# Reading the interface of a minibinder against dephospho-CoA kinase domain-containing protein

Target, dephospho-CoA kinase domain-containing protein from placental mammals: MFLVGLTGGIASGKSSVIQVFQQLGCAVIDVDVIARHIVQPGCPAHRRIVEAFGTEVLLENGDINRKVLGDLIFNQPDRRQLLNSITHPEIRKEMMKETFKYFLRGYRYVILDIPLLFETKKLLKYMKHTVVVYCDRDTQLARLMKRNNLNREDAEARINSQLPLKDKARMANHVLDNSGEWSLTRRQVILLHAKLERSMEYLPLRLGFLTGLAGIASLLYLLTRYLLPSPQLGNPGSKP

Starting binder, 67 residues: MKYEDLSESDKRIVRNYRAIGRKARRKGYLISPEAVDELAFDFIKDPLEGFLSYLLFDYLFLDPDDD

Predicted structure:
């Protein structure tokens, strides 16, 4: 199984493209959802946050008061590091659990919906393939203005705060053009899915896993042969 | 670490964090420009851990109703 990093720009239609992948049966991991989930009441991170920072960081219903916690933490580097030490293991655990779940279910690739994938570039080395949901600037602007009830000036300011979508598309392994008719975009997703499903890049991890299991089974067999004595018929010490 | 000494790729990371920090301060969060730069520098220094910190930053400061 290999990782496919997917990103887009503001108002590029990324969520609609992800829905098509899901309709095709693809595994999708939304890392923002994971981060929000691990801090919910009942999760280990929630309990440890309360232990570390007190009930003052909670709303009356028990949920994290995001403003109180945020204001407490981010101007105080030691408190920020403490929060990270509590939350990062839980995020990693949940990401690994989701990834392993899809691996066991036979998925050949998994899509990671990653914010800032190309703005940072530091995570690209973990992605076997990168995908950008692209649309032209005029389409992006029009969709943002309608979606958020923004005038042109404000929408342009939001678009300009990100790496230009054209530049992201130039850097990506695959581009899904969502500028035109939805049916054309859907066709591109179907074709890309077929290409990724035909790829042999899932095999090294899967063969390594099977080899590891065979190794463990062989070791257990050898241990039972060498560390457990043969059963004796009749105990030699039973003679009176 | 100094902004001026960073590669252009790393400067873009800092500028993006600063933009998010300005948005958060306009919404009334008490996050200083210095703390924002520290978050960006932590990401540059250790991108995998920094990415996890970015997810928490997004959770704490970005109101779900805004996105």

The site mixes nonpolar target residues, including Val31, Phe74, Ile91 and Leu116, with charged ones such as Asp32, Arg66, Arg80 and Lys122. The binder meets it with three helices, the loop after helix 1 and a C-terminal tail.

None of these binders has been made or assayed, so every structure and binding effect is a prediction. Each variant is built from and compared with the reference, the best design so far.

## 1. Y29K + L52Q + Y59F

Q: What do these mutations, one in the first loop and two in helix 3, do to the starting binder?

A: Y29K + L52Q + Y59F is predicted to weaken binding and is not kept. Binder Tyr29 rests against target Lys67, whereas Lys29 puts a positive charge near target Arg66, and its loop neighbours lose backbone hydrogen bonds. In helix 3, Gln52 and Phe59 retain the old contacts, with Phe59 adding target Ile64. The loop is a plausible culprit, but no mutation is isolated.

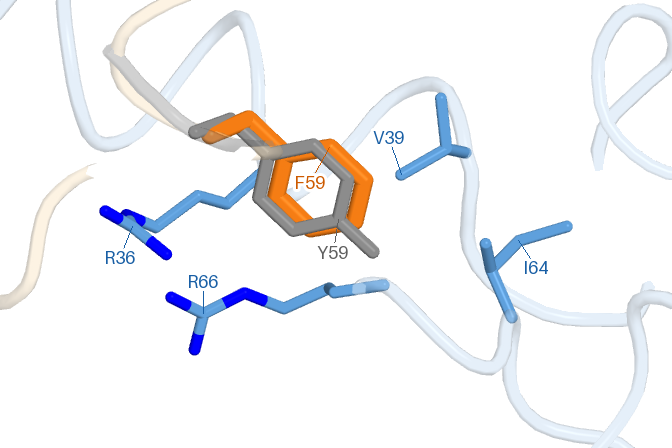
Y59F beside target Arg36, Val39, Ile64 and Arg66, with the old side chain gray, the new one orange and target residues blue. Each close-up shows one of several predicted models, with close polar atoms joined by dashes; the text follows the consensus of the predictions, so the two can differ.

## 2. L30K

Q: How does a lysine fare one position further along the loop?

A: L30K leaves predicted binding about the same, and the reference stands. Either residue touches target Asp71 and hydrogen-bonds to target Asp71 and Asn75. Those bonds come from the binder's backbone, which may explain the tolerance.

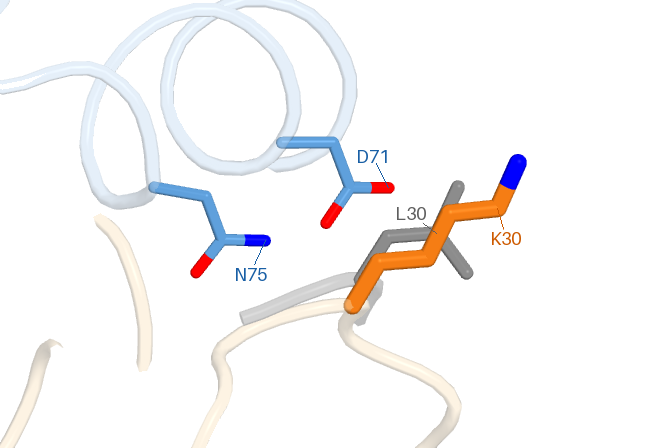
L30K with target Asp71 and Asn75.

## 3. D42E

Q: What follows from lengthening an acidic side chain in helix 2?

A: D42E has little predicted effect and is set aside. Binder Asp42 has no steady partner, while the longer Glu42 reaches target Arg80 to form a salt bridge. Binder Glu38 already pairs with that arginine, so a second acid may add little.

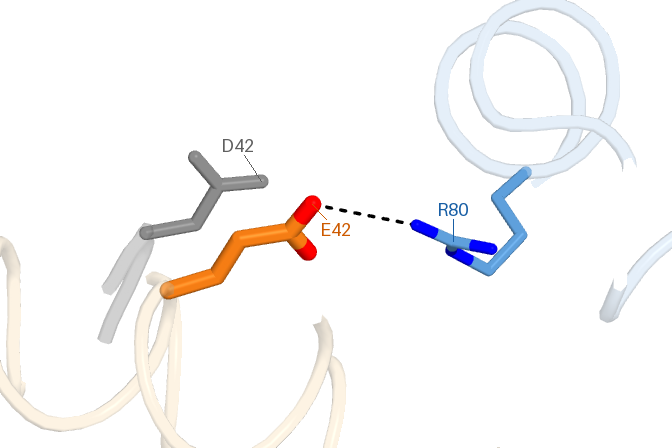
D42E with target Arg80.

## 4. D63G

Q: What happens when an aspartate in the tail becomes glycine?

A: With D63G, predicted binding is essentially unchanged, as is the reference. The binder loses two links to target Arg66: the Asp63 salt bridge and a backbone hydrogen bond from Leu62. Both appear dispensable here, perhaps because water can replace them.

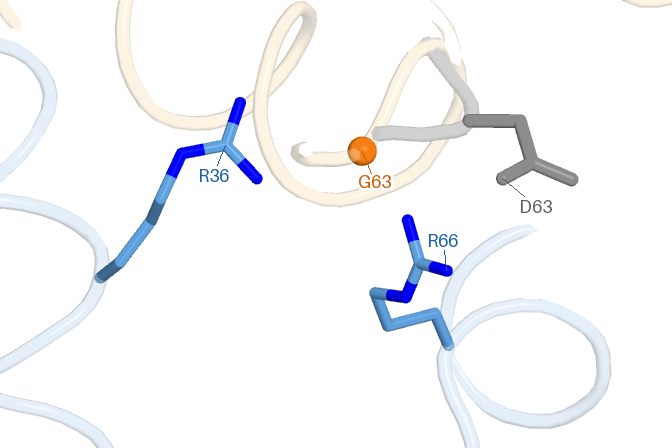
D63G with target Arg36 and Arg66.

## 5. I31Y

Q: What does an aromatic ring do at loop position 31?

A: I31Y is predicted to strengthen binding, and this variant becomes the reference. Like isoleucine, binder Tyr31 lies against target Phe74, and pairing two rings may suit that surface. The gain could also arise further away, where binder Asn16, Ile20 and Phe43 pick up target Glu119, Leu116 and Lys122, respectively. Binder Lys23 also escapes the like charge of target Arg158, though the loop gives up some backbone hydrogen bonding.

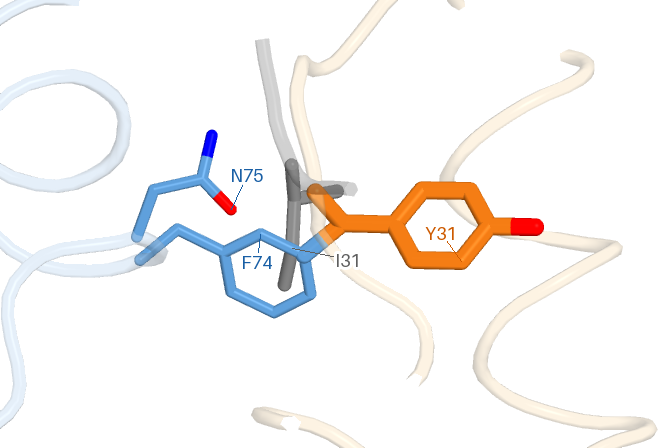
I31Y with target Phe74 and Asn75.

## 6. Y17E + E38W + L48I

Q: How does the Tyr31 reference respond to a mutation in each helix?

A: Y17E + E38W + L48I is predicted to weaken binding greatly and is dropped. Binder Trp38 can lean on target Arg80 but cannot replace the salt bridge made by Glu38. Binder position 17 only grazes the target before and after, and position 48 keeps its contact with target Tyr126. The lost charge pair is a reasonable suspect, although the other mutations may contribute.

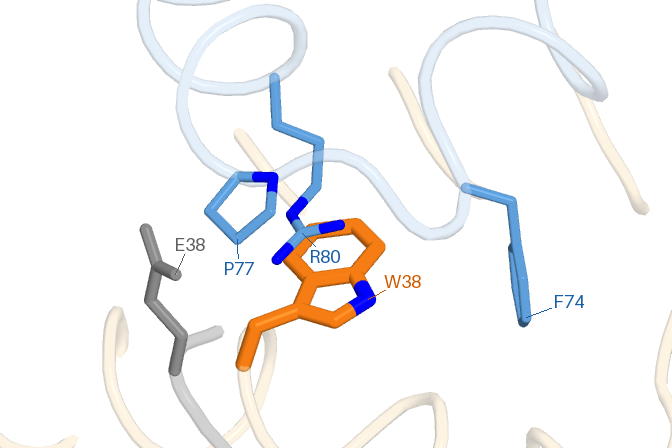
E38W with target Phe74, Pro77 and Arg80.

## 7. L55F + L62F + D63I

Q: What comes of adding nonpolar bulk to helix 3 and the tail?

A: Binding is predicted to weaken with L55F + L62F + D63I, so the reference stays. Binder Phe55 extends beyond target Val31 to Asp32 and Pro115, Phe62 settles against target Arg66, and Ile63 finds no lasting partner. Meanwhile, binder Asp10 loses its salt bridge to target Lys122. The added bulk may gain local contact at the expense of fit elsewhere.

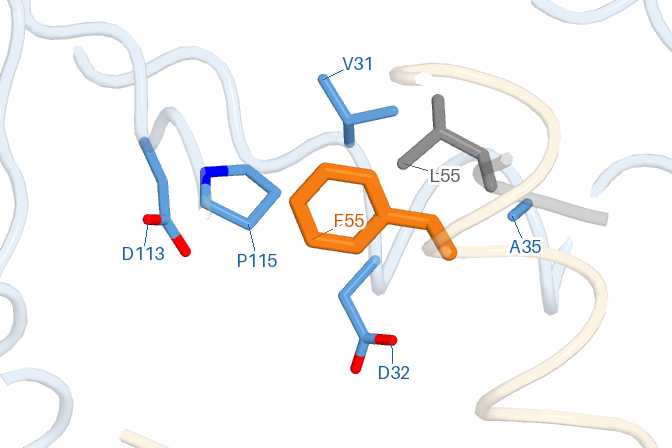
L55F with target Val31, Asp32, Ala35 and Pro115.

## 8. Y31Q

Q: What if glutamine takes the place of binder Tyr31?

A: Y31Q is predicted to weaken binding, so tyrosine remains. Gln31 still touches target Phe74, but a polar amide is probably a poorer partner for that ring. In helix 1, binder Asn16 and Ile20 lose the contacts that arrived with tyrosine, and Lys23 again sits near target Arg158.

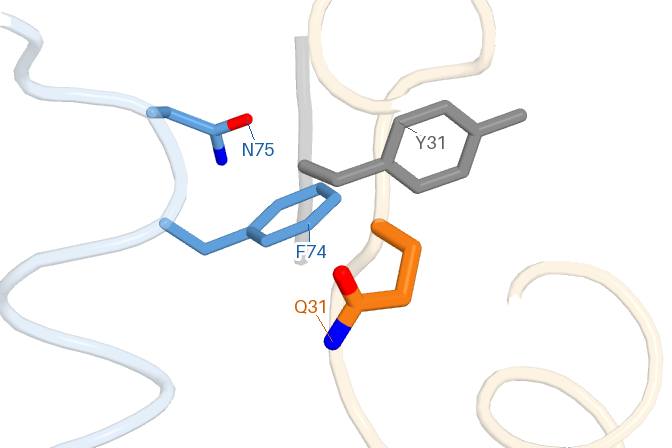
Y31Q with target Phe74 and Asn75.

## 9. E38D + E49P + D66N

Q: What is the effect of replacing acidic residues in helix 2, helix 3 and the tail?

A: E38D + E49P + D66N is predicted to weaken binding sharply and is discarded. Binder Asp38 preserves the salt bridge to target Arg80, and binder position 66 has little contact to lose. Pro49, however, gives up glutamate's hydrogen bond to target His88 and salt bridge to target Arg92. That loss, perhaps with proline's backbone constraint, is the likeliest cause, though it is not examined alone.

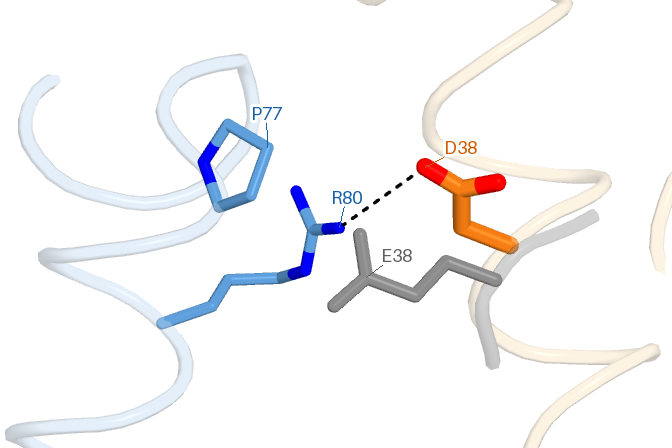
E38D with target Pro77 and Arg80.

## 10. R12A + Y31I + L39Q

Q: What happens when helix 1 loses an arginine, position 31 returns to isoleucine and helix 2 gains a glutamine?

A: R12A + Y31I + L39Q is predicted to strengthen binding, and all three mutations pass into the new reference. Binder Arg12 and Leu39 have no steady contacts in the Tyr31 design. Now Ala12 meets target Leu163, Gln39 lies against target Phe74 and Arg80, and Ile31 maintains the Phe74 contact. A small methyl group may suit the target's leucine, and an amide its arginine, but their contributions cannot be separated.

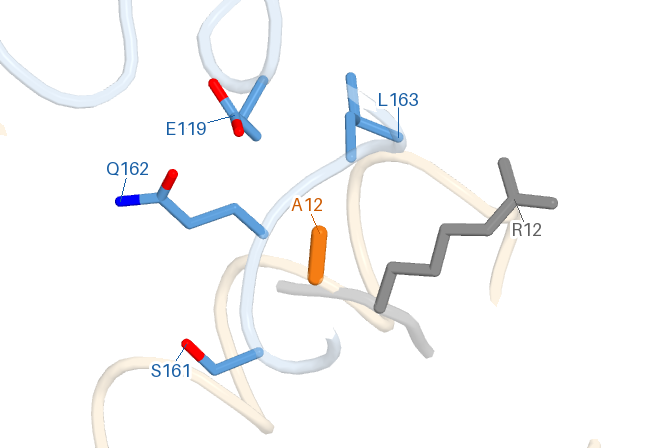
R12A with target Glu119, Ser161, Gln162 and Leu163, the old binder laid onto the new pose.

## 11. L55D

Q: How does an acid fare at position 55 in helix 3?

A: L55D is predicted to weaken binding and is not adopted. Binder Leu55 sits among the nonpolar target residues Val31, Ala35 and Pro115. Asp55 keeps only Val31 of these and brings its charge close to target Asp32. Lost nonpolar contact and repulsion probably both count against it.

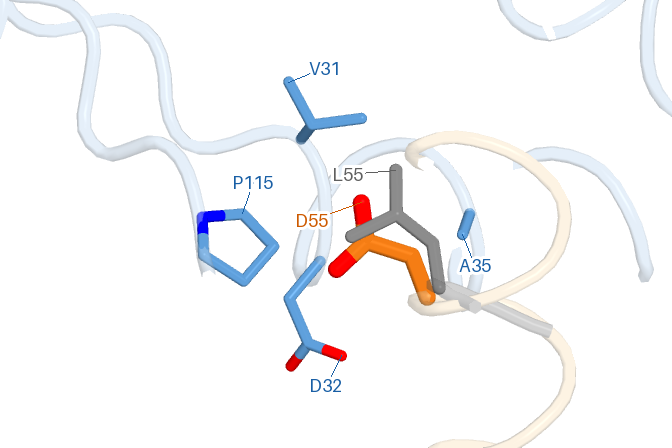
L55D with target Val31, Asp32, Ala35 and Pro115.

## 12. G28N + E38Q + L55W

Q: What do amides in the first loop and helix 2 do alongside a tryptophan in helix 3?

A: Predicted binding weakens greatly with G28N + E38Q + L55W, and the reference holds. Binder Asn28 keeps the backbone hydrogen bond to target Lys67, but neutral Gln38 loses the salt bridge to target Arg80. Trp55 trades target Val31 and Pro115 for Ile91, while binder Leu56 loses target Thr87 and Ile91. Crowding by the large ring and the missing charge may share the blame.

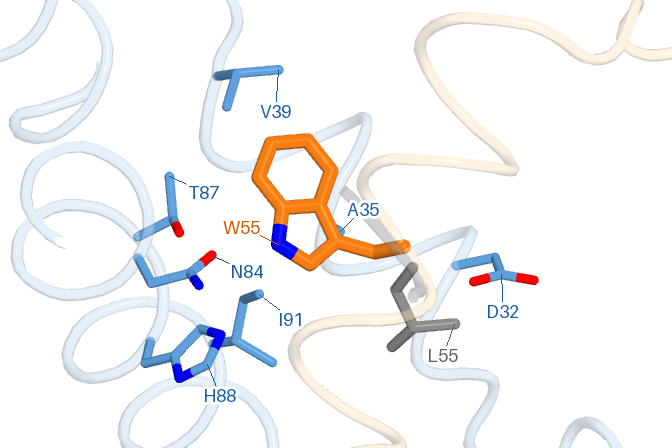
L55W with target Asp32, Ala35, Thr87, Ile91 and nearby residues.

## 13. L60I

Q: Does side-chain branching matter at position 60 in helix 3?

A: L60I makes no clear difference to predicted binding, so leucine stays. Binder Ile60 keeps target Leu69 and exchanges target Arg66 and Gly70 for Phe74. One set of close contacts seems to substitute for the other.

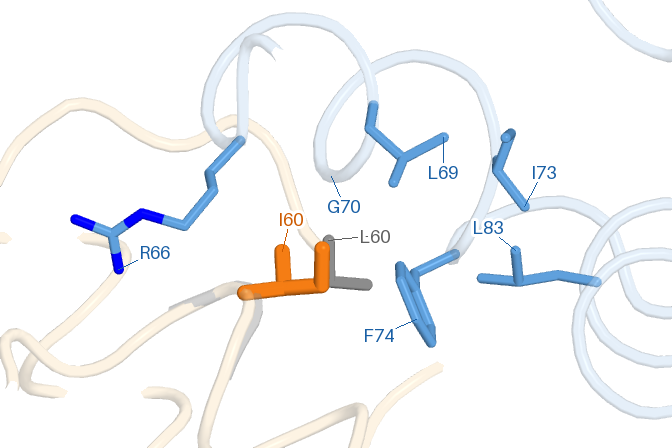
L60I with target Arg66, Leu69, Gly70 and Phe74.

## 14. L55Q

Q: What about a polar but uncharged residue at position 55?

A: L55Q is predicted to weaken binding severely and is rejected. Binder Gln55 touches target Val31 but loses Ala35 and Pro115, and helix 2 sheds contacts with target Asn75 and Arg80. Since no charge is introduced, the position appears to need a well-fitting nonpolar group. The local contacts do not explain why glutamine costs more than aspartate.

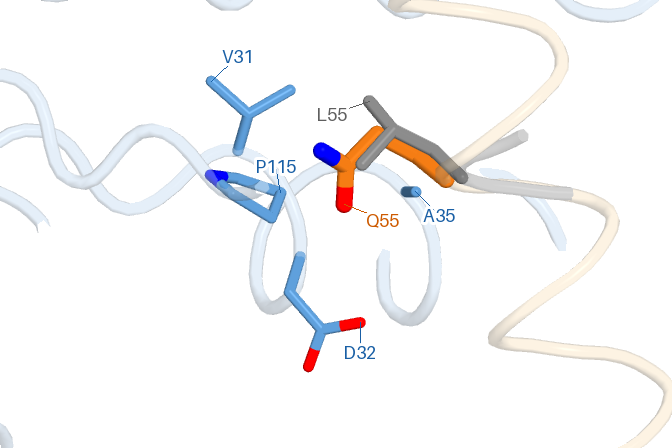
L55Q with target Val31, Asp32, Ala35 and Pro115.

## 15. L62Q

Q: What does the same substitution do at the start of the tail?

A: L62Q is predicted to weaken binding by a wide margin, and leucine is retained. The backbone of binder Leu62 hydrogen-bonds to target Arg36 and Arg66. The variant adopts a different pose, with Gln62 against target His88, so the loss may reflect the whole rearrangement more than any single contact.

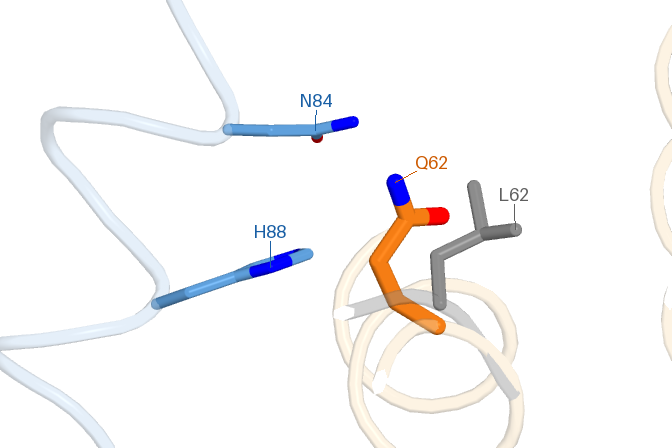
L62Q with target Asn84 and His88, the old binder laid onto the new pose.

## 16. R15E + F61L + L62M

Q: What results from a charge reversal in helix 1 plus two nonpolar swaps where helix 3 meets the tail?

A: R15E + F61L + L62M is predicted to bind about as well as the reference, which it does not replace. The pose again differs. Binder position 15 loses target Ser161, and position 61 moves from target Gly70 and Phe74 to Thr120. Binder Met62 touches target His88 and makes a backbone hydrogen bond to target Lys122. These contacts may compensate for the old ones, but they say little about the mutations in the original pose.

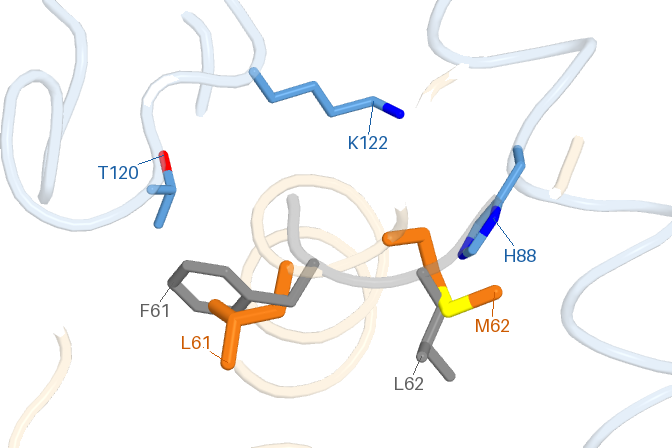
L62M and F61L with target His88, Thr120 and Lys122, the old binder laid onto the new pose.

## 17. P47E

Q: What happens when the proline early in helix 3 becomes glutamate?

A: P47E is predicted to weaken binding greatly and is not kept. Binder Pro47 rests against target Lys122, where an acid might seem attractive, but the variant cannot be placed reliably and its contacts are unknown. Proline may help set the start of the helix, though that is conjecture.

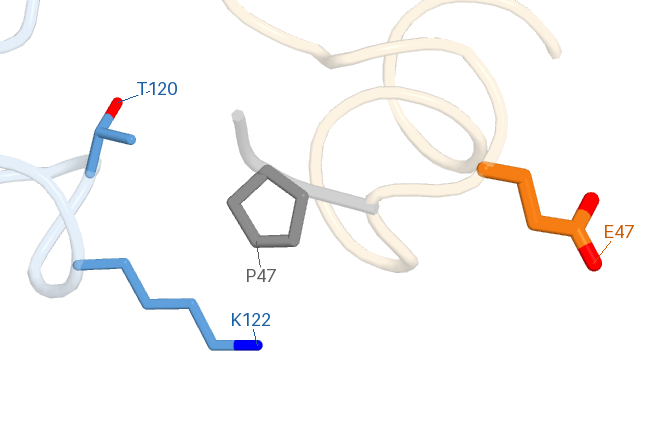
P47E with target Thr120 and Lys122, the variant laid onto the reference pose.

## The best design

Variant 10 is the best overall: MKYEDLSESDKAIVRNYRAIGRKARRKGYLISPEAVDEQAFDFIKDPLEGFLSYLLFDYLFLDPDDD

It is predicted to bind far more strongly than the starting binder. Because position 31 is isoleucine again, that net gain belongs to R12A + L39Q together.

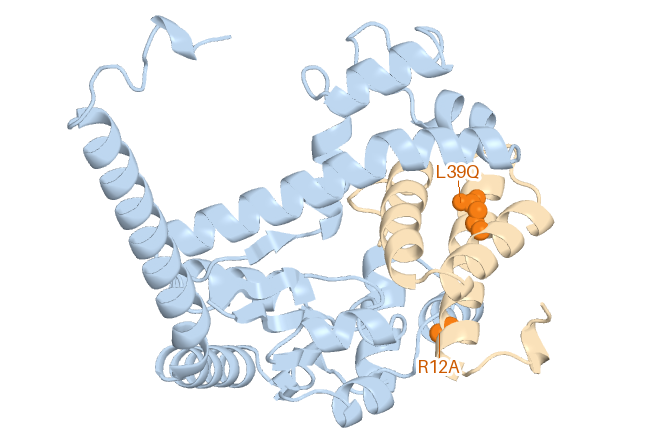
The final complex, with the target pale blue, the binder pale orange and the side chains changed by R12A + L39Q as orange spheres.

## What this target wants

The predictions favor a largely nonpolar helix 3, with binder Phe51, Leu52, Tyr54, Leu55 and Leu56 covering the target surface around Val31, Ile91 and Pro115. The evidence is clearest for leucine at 55: polar replacements weaken predicted binding on their own, and larger rings appear only in combinations that fare worse. Binder Pro47 is also favored over glutamate, and Leu62 over glutamine.

Around that core, the preferred designs pair binder Glu38 with target Arg80, and binder Glu49 with target His88 and Arg92, although neither acid is mutated alone. Against target Phe74, the predictions favor tyrosine or isoleucine at binder position 31, with tyrosine ahead in the only direct comparison. They also favor the binder's small Ala12 combined with polar Gln39.

Binder positions 30, 42, 60 and 63 tolerate the single mutations tried, and an extra salt bridge brings no automatic gain. The predictions argue against an acid at binder position 55 beside target Asp32 and, less certainly, a lysine at 29 beside target Arg66.